# Sequential redesign of an antibody Fv against UPF0235 protein AUJ12_03860

The target was UPF0235 protein AUJ12_03860, from unclassified Alphaproteobacteria.

Target sequence: MVAHDTPERQIIHIRLSPSASKNAIGEWVKNEQDQTVLKISVTTVPENGKANIALIKLLSKEWNIPKSSIVIEKGKTDRNKILSVPQNTVHIPE

Starting antibody Fv, with heavy chain (HC) and light chain (LC) each numbered sequentially from its first residue: VH: QVQLVQSGAEVKKPGSSVKVSCKASGYTLSGYYMHWVRQAPGQGLEWIGYINPSIGDTEYNQKFKDKATITADESTNTAYMELSSLRSEDTAVYYCARYTPGDGYWGQGTLVTVSS VL: DIQMTQSPSTLSASVGDRVTITCSASSSVRYLHWYQQKPGKAPKLLIYTASNLASGVPARFSGSGSGTEFTLTISSLQPDDFATYYCHQLSGGLSTFGQGTKVEVK

Predicted complex (target, then binder):
């Protein structure tokens, strides 16, 4: 619990591809539900939360925010994930 | 509303040190990195380094690695930068800043003047 | 480290002019911000991630570009726009600023 204001969080939809040839931040695309989703690949395997750790590490570096600021809200065992990050962390294209 | 309020101007003698504070309001300090940037009189902006306040990790521009020490105190929601072994060329306005790909907030700046 | 070079360093302009400032990076950058700074004041965010207008910034400001080449445009310069402008990249935990472009009264 924070000692000051509790700011709103930004919701990010992720499509994660584990066991890829490289770690990469891909394109923003629309899914079948017209949600804007960021495609991400990591080289790590999907087992025992390893891909989730790699995802958080990659985004922490990409968005210049602490790893602890990146929360997987839904889809911890699914390639389609919903994350929350601090408000105004990144621009989500229309 | 996010606000960064820095400590007041300092006049220092060569060889001394100074510690500038940057108090954050409108958000929890540990949620973001805090950067320090300097601007010498009539000059551009020069990145000094940052701290991850949640774990205390820092990264410095190589130029400032032996000059600046960045710290944070989560209990007071305040970041600090200490400059050591001050010389006249350290005279500048020093800013704290919080920025991400979607945002950029700056303190009002702290003038540090180093003169004999 | 990525070097950022702005052009021009100084620009003389009149109210109503279209002003264009460029920023070149030594290698590809994904996140580039434009800041306005007036004497004695902190930098103020104008454009984030190349082309997105920050809250409260007039629509006469726009940004474009990707990769290594970026442009800030003021479509019709106003008296409030005489200031110094900086590009800023944030990659891999290190950040760099362009050297600045001072926009002066002609």
């Amino acid at each position: 619990m924070v000692a000051h204001d509790t700011p709103e969080r930004q919701i990010i939809h992720i499509r994660l591809s584990p066991s890829a040839s490289k770690n990469a931040i891909g394109e923003w695309v629309k899914n079948e539900q017209d949600q804007t989703v960021l495609k991400i690949s990591v080289t790590t395997v999907p087992e025992n939360g390893k891909a989730n750790i790699a995802l958080i590490k990659l985004l922490s570096k990409e968005w210049n925010i602490p790893k602890s600021s990146i929360v997987i809200e839904k889809g911890k065992t699914d390639r389609n994930k919903i994350l929350s990050v601090p408000q105004n962390t990144v621009h989500i294209p229309e | 509303q996010v606000q960064l309020v820095q400590s007041g101007a300092e006049v220092k003698k060569p060889g001394s040190s100074v510690k500038v504070s940057c108090k954050a309001s409108g958000y929890t300090l540990s949620g973001y990195y805090m950067h320090w940037v300097r601007q010498a009189p009539g000059q551009g902006l020069e990145w000094i380094g940052y701290i991850n306040p949640s774990i205390g990790d820092t990264e410095y521009n190589q130029k400032f690695k032996d000059k600046a020490t960045i710290t944070a105190d989560e209990s007071t929601n305040t970041a600090y930068m200490e400059l050591s072994s001050l010389r006249s060329e350290d005279t500048a306005v020093y800013y704290c800043a919080r920025y991400t790909p979607g945002d950029g907030y700056w303190g009002q700046g702290t003038l540090v003047t180093v003169s004999s | 480290d990525i070097q950022m070079t702005q052009s021009p360093s100084t620009l003389s302009a009149s109210v109503g002019d279209r002003v264009t400032i460029t920023c070149s990076a030594s290698s590809s950058v994904r996140y580039l911000h434009w800041y306005q700074q007036k004497p004695g004041k902190a930098p103020k965010l104008l454009i984030y991630t190349a082309s997105n207008l920050a809250s409260g910034v007039p629509a006469r400001f726009s940004g474009s570009g990707s990769g290594t080449e970026f442009t800030l445009t003021i479509s019709s310069l106003q008296p409030d726009d005489f200031a110094t402008y900086y590009c800023h990249q944030l990659s891999g935990g290190l950040s760099t600023f362009g050297q600045g472009t001072k926009v002066e009264v002609k």

The structures, contacts and binding effects reported here were all computed rather than measured, so experiments could show something different.

## Trial 1: HC Tyr27 to Pro

HC Tyr27 sat in CDR-H1 and made no lasting contact with the target. The replacement exchanged a large aromatic side chain for a rigid proline.

Under HC Tyr27 to Pro, the affinity of this binder was predicted to move sharply downward, and the parent sequence was kept. Pro27 did not touch the target either, but the modelled binder shifted on its surface. HC Gly31 lost its backbone hydrogen bond to target Ser69, HC Tyr32 moved from target Pro86 to Pro66, and HC Tyr33 gave up Ile65 for Lys61. HC Tyr50 gained a hydrogen bond to Lys61. Proline restricts the backbone, which may have disturbed the loop carrying these neighbors.

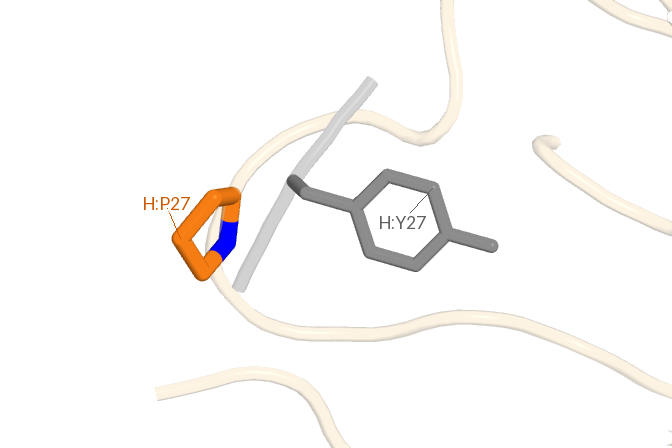
Close-up of HC Tyr27 to Pro, with the old side chain in gray, the new one in orange and the old binder laid onto the new pose; target residues would be blue, but none is close enough to be drawn. Only one of the repeated predictions is pictured each time, with dashes for its possible hydrogen bonds; some don't hold up in repeat predictions, and the text doesn't count them.

## Trial 2: HC Tyr33 to Phe with HC Asp103 to Asn

Two replacements were made together. HC Tyr33, in CDR-H1, packed against target Asn64, Ile65 and Pro66, a loop segment that follows a helix. HC Asp103, in CDR-H3, packed against target Asn88 in a separate loop. The first replacement removed only a hydroxyl group; the second removed a negative charge while keeping a similar size.

Effect of the pair: predicted to be strongly unfavorable for binding. The parent sequence was retained. The model could not place this variant on the target with any certainty, so no new contacts can be described. The pair alone does not show which replacement was responsible.

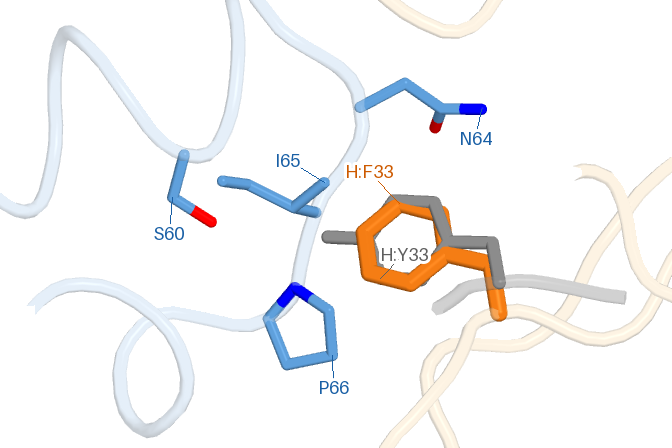
Close-up of HC Tyr33 to Phe, with target residues Ser60, Asn64, Ile65 and Pro66.

## Trial 3: HC Gly26 to Ala with HC Tyr33 to Ile

Both positions lie in CDR-H1. HC Gly26 had no lasting target contact, whereas HC Tyr33 packed against target Asn64, Ile65 and Pro66. Isoleucine is nonpolar like much of the tyrosine ring, but it is smaller and lacks both aromaticity and a hydroxyl.

Adding these two replacements to the binder was expected to make binding essentially no different, and the parent sequence was not changed. Ile33 still packed against the same three target residues, and Ala26 remained clear of the surface. Elsewhere, LC Arg30 lost its packing against target Glu62. Retained nonpolar contact at position 33 probably explains why so little changed.

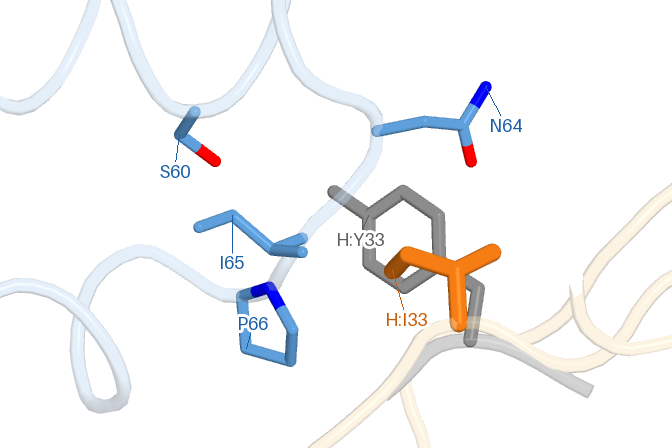
Close-up of HC Tyr33 to Ile, with target residues Ser60, Asn64, Ile65 and Pro66.

## Trial 4: HC Tyr32 to Arg

HC Tyr32, in CDR-H1, packed against target Pro86, and its side chain formed a hydrogen bond to the backbone of target Gln87. Arginine is also long and able to form hydrogen bonds, but it is positively charged and has no aromatic ring.

Under HC Tyr32 to Arg, the predicted affinity of this binder moved downward by a large margin. The parent sequence stayed in place. No trustworthy placement of the variant was obtained, so the fate of the Pro86 and Gln87 contacts is unknown. Loss of the aromatic ring beside a proline is a plausible cause.

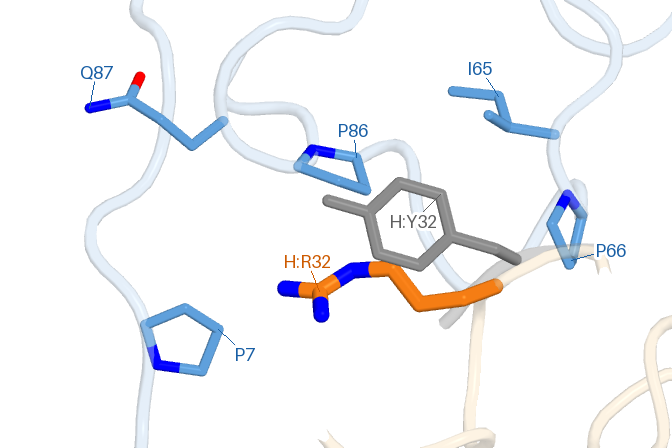
Close-up of HC Tyr32 to Arg, the variant laid onto the earlier design's pose, with target residues Pro7, Ile65, Pro66, Pro86 and Gln87.

## Trial 5: HC Tyr32 to Asn

The same tyrosine, with its packing against target Pro86 and its hydrogen bond to the Gln87 backbone, was next exchanged for asparagine. This side chain is uncharged and polar, but much shorter.

Effect of HC Tyr32 to Asn: predicted to be strongly unfavorable for binding. The replacement was not carried forward. Again the model gave no reliable arrangement of the complex. Arginine and asparagine differ in charge and length, but both lack tyrosine's aromatic ring, which makes that ring the simplest shared explanation.

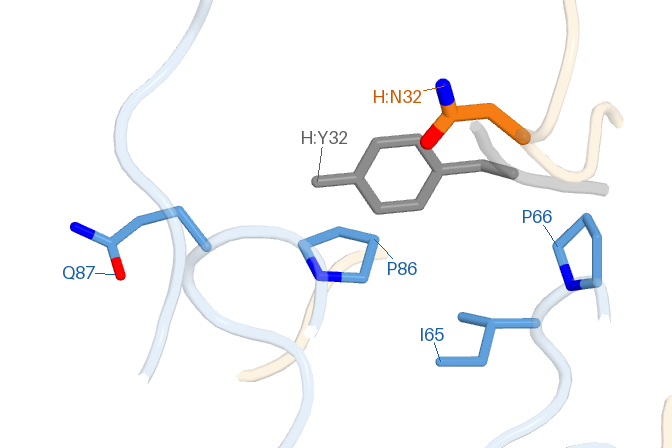
Close-up of HC Tyr32 to Asn, the variant laid onto the earlier design's pose, with target residues Ile65, Pro66, Pro86 and Gln87.

## Trial 6: HC Tyr27 to Glu with HC Ser30 to Leu

Both replacements fell in CDR-H1. HC Tyr27 had no lasting contact with the target, and HC Ser30 came only marginally near target Pro66 and Ser69. One replacement introduced a negative charge; the other exchanged a small polar side chain for a larger nonpolar one.

Adding this pair to the binder was predicted to make binding weaker, and the parent sequence was kept. Glu27 made no target contact, and Leu30 had the same marginal proximity to Pro66 and Ser69 as the serine before it. The contacts therefore do not explain the decline, and the two replacements cannot be separated.

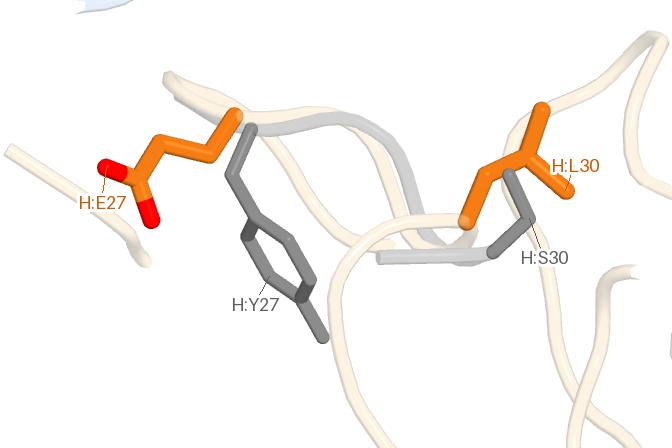
Close-up of HC Ser30 to Leu and HC Tyr27 to Glu, with no target residue close enough to be drawn.

## Trial 7: HC Gly102 to Tyr

HC Gly102, in CDR-H3, had no side chain to offer, but its backbone formed a hydrogen bond with the backbone of target Thr89. Tyrosine added a large aromatic group at this point.

Under HC Gly102 to Tyr, the affinity of this binder was predicted not to move appreciably. The replacement was not adopted. Tyr102 kept the backbone hydrogen bond and packed against target Asn88, Thr89, Val90 and His91. At the same time, neighboring HC Asp103 lost its packing against Asn88. That loss may have offset the added contact.

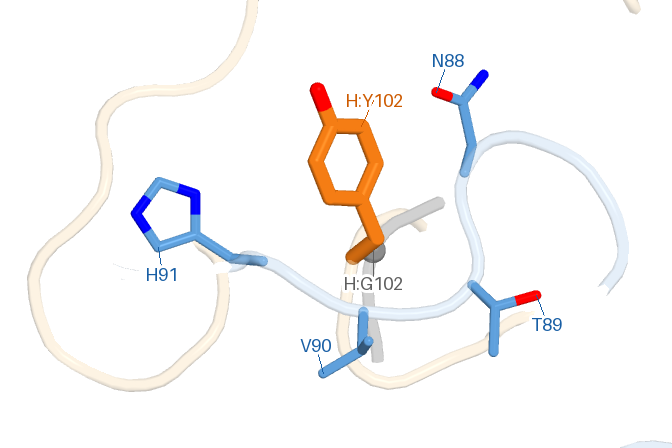
Close-up of HC Gly102 to Tyr, with target residues Asn88, Thr89, Val90 and His91.

## Trial 8: HC Asp103 to Phe

HC Asp103, near the end of CDR-H3, packed against target Asn88. Phenylalanine replaced its compact, negatively charged side chain with a bulky nonpolar ring.

Effect of HC Asp103 to Phe: predicted to be strongly unfavorable for binding. The parent sequence remained unchanged. The variant could not be positioned dependably, so no replacement contacts can be reported. The loss of the negative charge, which had been beside a polar asparagine, is a possible reason.

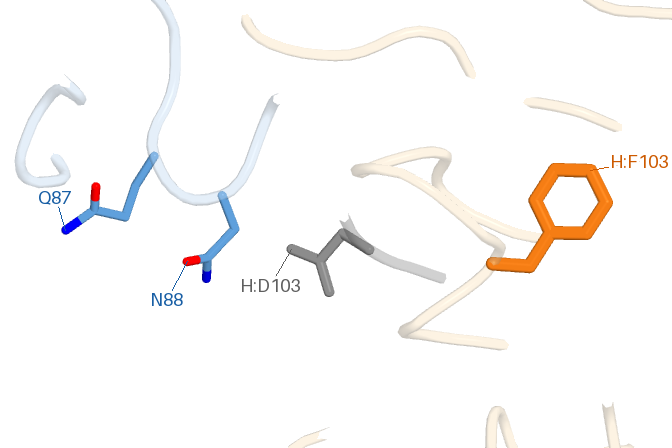
Close-up of HC Asp103 to Phe, the variant laid onto the earlier design's pose, with target residues Gln87 and Asn88.

## Trial 9: HC Gly31 to Phe with HC Pro101 to Glu

HC Gly31, in CDR-H1, formed a backbone hydrogen bond to target Ser69. HC Pro101, in CDR-H3, packed against target Trp63 and Val90. The pair placed a bulky aromatic group at the first position and a negative charge at the second.

Adding both replacements to the binder was expected to make binding much weaker, so neither was carried forward. The modelled complex was too uncertain for its contacts to be read. A charged glutamate would suit the nonpolar surface of Trp63 and Val90 poorly, but Phe31 may have contributed equally; the trial does not distinguish them.

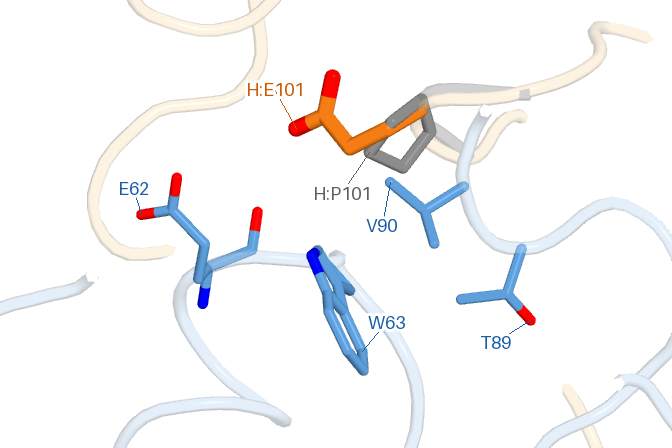
Close-up of HC Pro101 to Glu, with target residues Glu62, Trp63, Thr89 and Val90.

## Trial 10: HC Asp103 to Leu

HC Asp103, packed against target Asn88, was here exchanged for leucine, which is nonpolar and uncharged but smaller than phenylalanine.

Under HC Asp103 to Leu, the affinity of this binder was predicted to move downward, and the parent sequence was retained. Leu103 had no lasting target contact, and the binder settled differently. The HC Gly31 hydrogen bond to target Ser69 disappeared, as did packing of HC Tyr32 against Pro86 and HC Tyr33 against Pro66. In exchange, HC Tyr33 formed a hydrogen bond to the Ser60 backbone, and HC Glu59 formed a salt bridge with target Lys61. As with Phe103, removal of the negative charge may have been the cause.

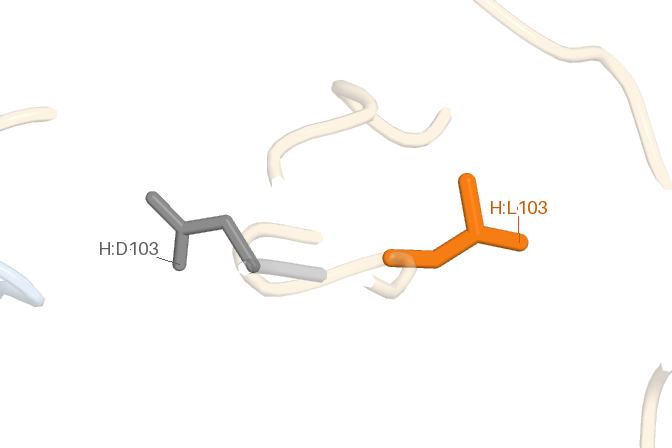
Close-up of HC Asp103 to Leu, the old binder laid onto the new pose, with no target residue close enough to be drawn.

## Trial 11: LC Tyr31 to Phe

LC Tyr31, in CDR-L1, packed against target Glu62 and Trp63, both in a helix, and formed hydrogen bonds to both. Phenylalanine preserved the ring and removed only the hydroxyl.

Effect of LC Tyr31 to Phe: predicted to be strongly unfavorable for binding. The parent sequence was kept. The model did not settle on a dependable complex. Because the hydroxyl was the only group removed, loss of its hydrogen bonding is the likeliest explanation.

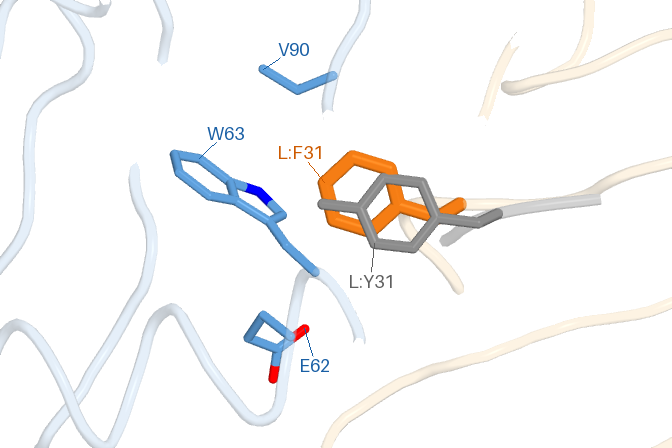
Close-up of LC Tyr31 to Phe, with target residues Glu62, Trp63 and Val90.

## Trial 12: LC Leu94 to Thr

LC Leu94 lay in CDR-L3 without any lasting target contact. Threonine is smaller and carries a polar hydroxyl.

Adding LC Leu94 to Thr to the binder was predicted to make binding tighter, and the replacement was carried into the parent sequence. Thr94 itself still did not touch the target. The recorded gain was on the other chain, where HC Tyr33 formed a hydrogen bond to target Ser60. How a change at LC position 94 would produce that contact is not evident.

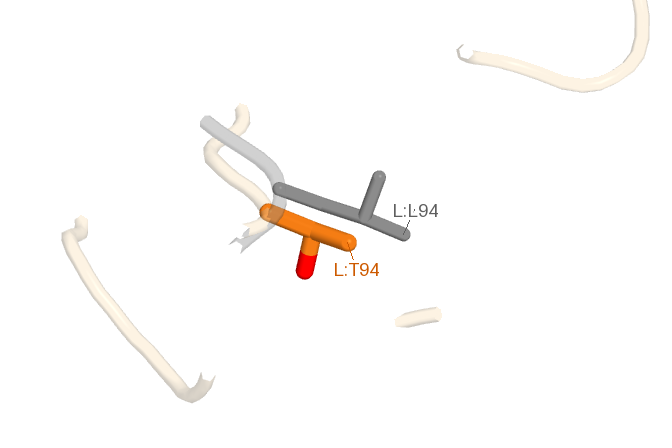
Close-up of LC Leu94 to Thr, with no target residue close enough to be drawn.

## Trial 13: HC Asp103 to Asn

With LC Thr94 now in the parent sequence, HC Asp103 still packed against target Asn88. Asparagine is nearly the same size and remains polar, but is neutral.

Under HC Asp103 to Asn, the predicted affinity of this binder moved far downward, and the aspartate was retained. No dependable complex was modelled. Asparagine, phenylalanine and leucine all remove the negative charge, so the charge itself appears to matter. The result also shows that Asn103 alone could be harmful, leaving the share of Phe33 in Trial 2 unresolved.

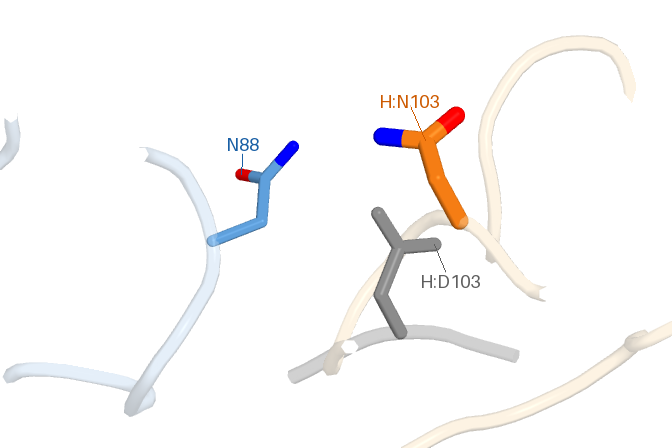
Close-up of HC Asp103 to Asn, with target residue Asn88.

## Trial 14: HC Tyr32 to Arg with HC Tyr33 to Ile

These adjacent CDR-H1 tyrosines were replaced together. HC Tyr32 packed against target Pro86 and formed a hydrogen bond to the Gln87 backbone. HC Tyr33 packed against Asn64, Ile65 and Pro66 and, in this parent sequence, also formed a hydrogen bond to Ser60.

Effect of the pair: predicted to be strongly unfavorable for binding. Neither replacement was adopted. The placement was again unreliable. Arg32 had been similarly unfavorable by itself, whereas Ile33 had been tolerated alongside Ala26, so Arg32 is the likelier cause, although Ile33 was never tested alone.

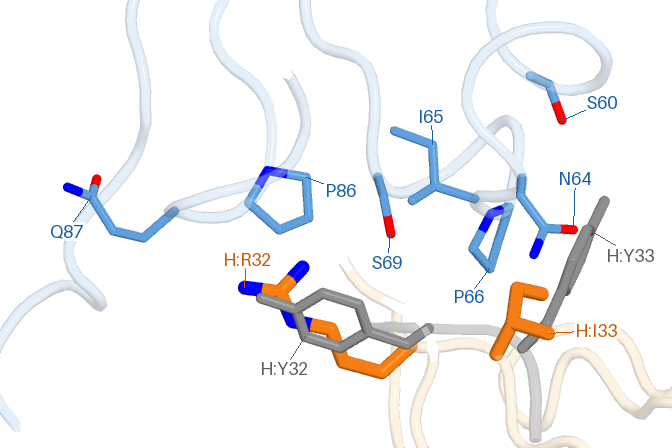
Close-up of HC Tyr32 to Arg and HC Tyr33 to Ile, the variant laid onto the earlier design's pose, with target residues Ser60, Asn64, Ile65, Pro66, Ser69, Pro86 and Gln87.

## Trial 15: HC Gly31 to Asp with HC Tyr99 to Phe

HC Gly31, in CDR-H1, formed a backbone hydrogen bond to target Ser69. HC Tyr99, in CDR-H3, formed one to target Asn64, also through its backbone. The first replacement added a short, negatively charged side chain, and the second removed a hydroxyl.

Adding this pair to the binder was expected to make binding tighter, and both replacements entered the parent sequence. Asp31 kept the hydrogen bond to Ser69 and also packed against Pro86. Phe99 retained only marginal contact with Asn64. Elsewhere, HC Asp103 gained a hydrogen bond to Asn88, and LC Leu90 packed against Asn64. These gains may outweigh the lost backbone hydrogen bond, but the two replacements were not tested separately.

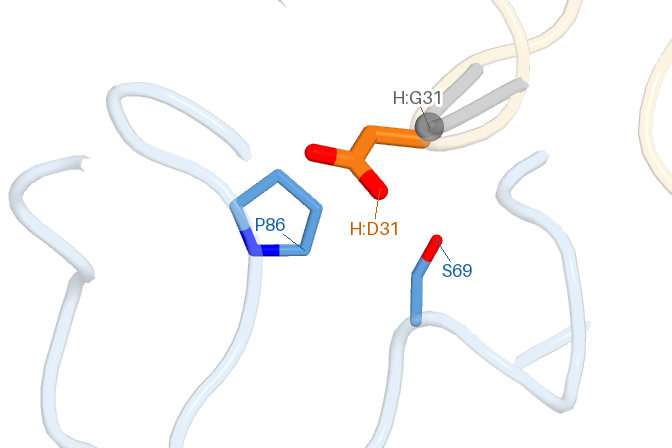
Close-up of HC Gly31 to Asp, with target residues Ser69 and Pro86.

## Final design

The best design overall was the product of Trial 15. It carried LC Leu94 to Thr, HC Gly31 to Asp and HC Tyr99 to Phe, and was predicted to bind far better than the starting antibody, with a confidently modelled interface.

Final antibody Fv: VH: QVQLVQSGAEVKKPGSSVKVSCKASGYTLSDYYMHWVRQAPGQGLEWIGYINPSIGDTEYNQKFKDKATITADESTNTAYMELSSLRSEDTAVYYCARFTPGDGYWGQGTLVTVSS VL: DIQMTQSPSTLSASVGDRVTITCSASSSVRYLHWYQQKPGKAPKLLIYTASNLASGVPARFSGSGSGTEFTLTISSLQPDDFATYYCHQLSGGTSTFGQGTKVEVK

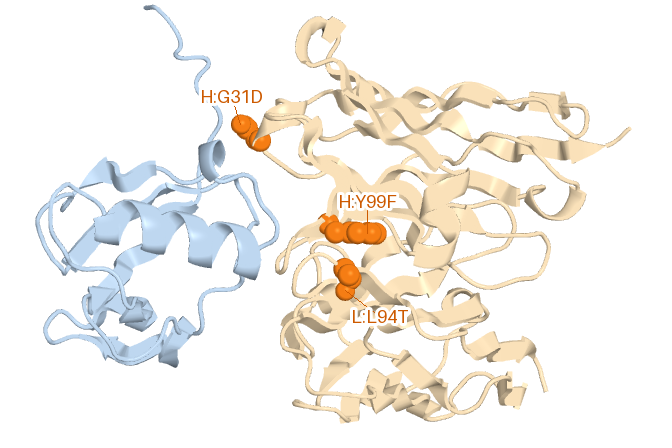
The whole final complex, with the target in pale blue, the binder in pale orange and the side chains that differ from the start shown as orange spheres.

## What this target wants from a binder

The predictions favor a binder that reaches both the helix and loop around target Glu62 to Pro66 and the loop from Pro86 to His91.

In CDR-H1, HC position 32 favors tyrosine, which packs against Pro86 and forms a hydrogen bond to the Gln87 backbone; arginine and asparagine were both strongly disfavored. HC position 33 needs a side chain that can pack against Asn64, Ile65 and Pro66. Tyrosine does this, and isoleucine appeared tolerable, though it was tested only with other replacements. At HC position 31, aspartate is promising but shares its credit with Phe99, while phenylalanine was tried only alongside Glu101.

In CDR-H3, the predictions favor a negatively charged aspartate at HC position 103, beside Asn88. Neutral asparagine, leucine and phenylalanine all fared worse. HC Pro101 offers a compact nonpolar surface to Trp63 and Val90, and a charge there is a reasonable suspect for harm, not an established one. HC Gly102 contributes through its backbone, and added aromatic bulk brought no predicted gain.

On the light chain, position 31 favors tyrosine with its hydroxyl intact, facing Glu62 and Trp63. LC Arg30 supplies a positive charge for a salt bridge with Glu62, while LC Tyr48 and Asn52 contact His91; none of these three was varied.

Residues outside the contact surface also deserve care. Proline at HC position 27 was strongly disfavored, and glutamate there fared poorly in combination with Leu30, whereas LC Thr94 was favorable without touching the target. The predictions thus favor preserving the shape of the loops as well as the side chains that meet the target.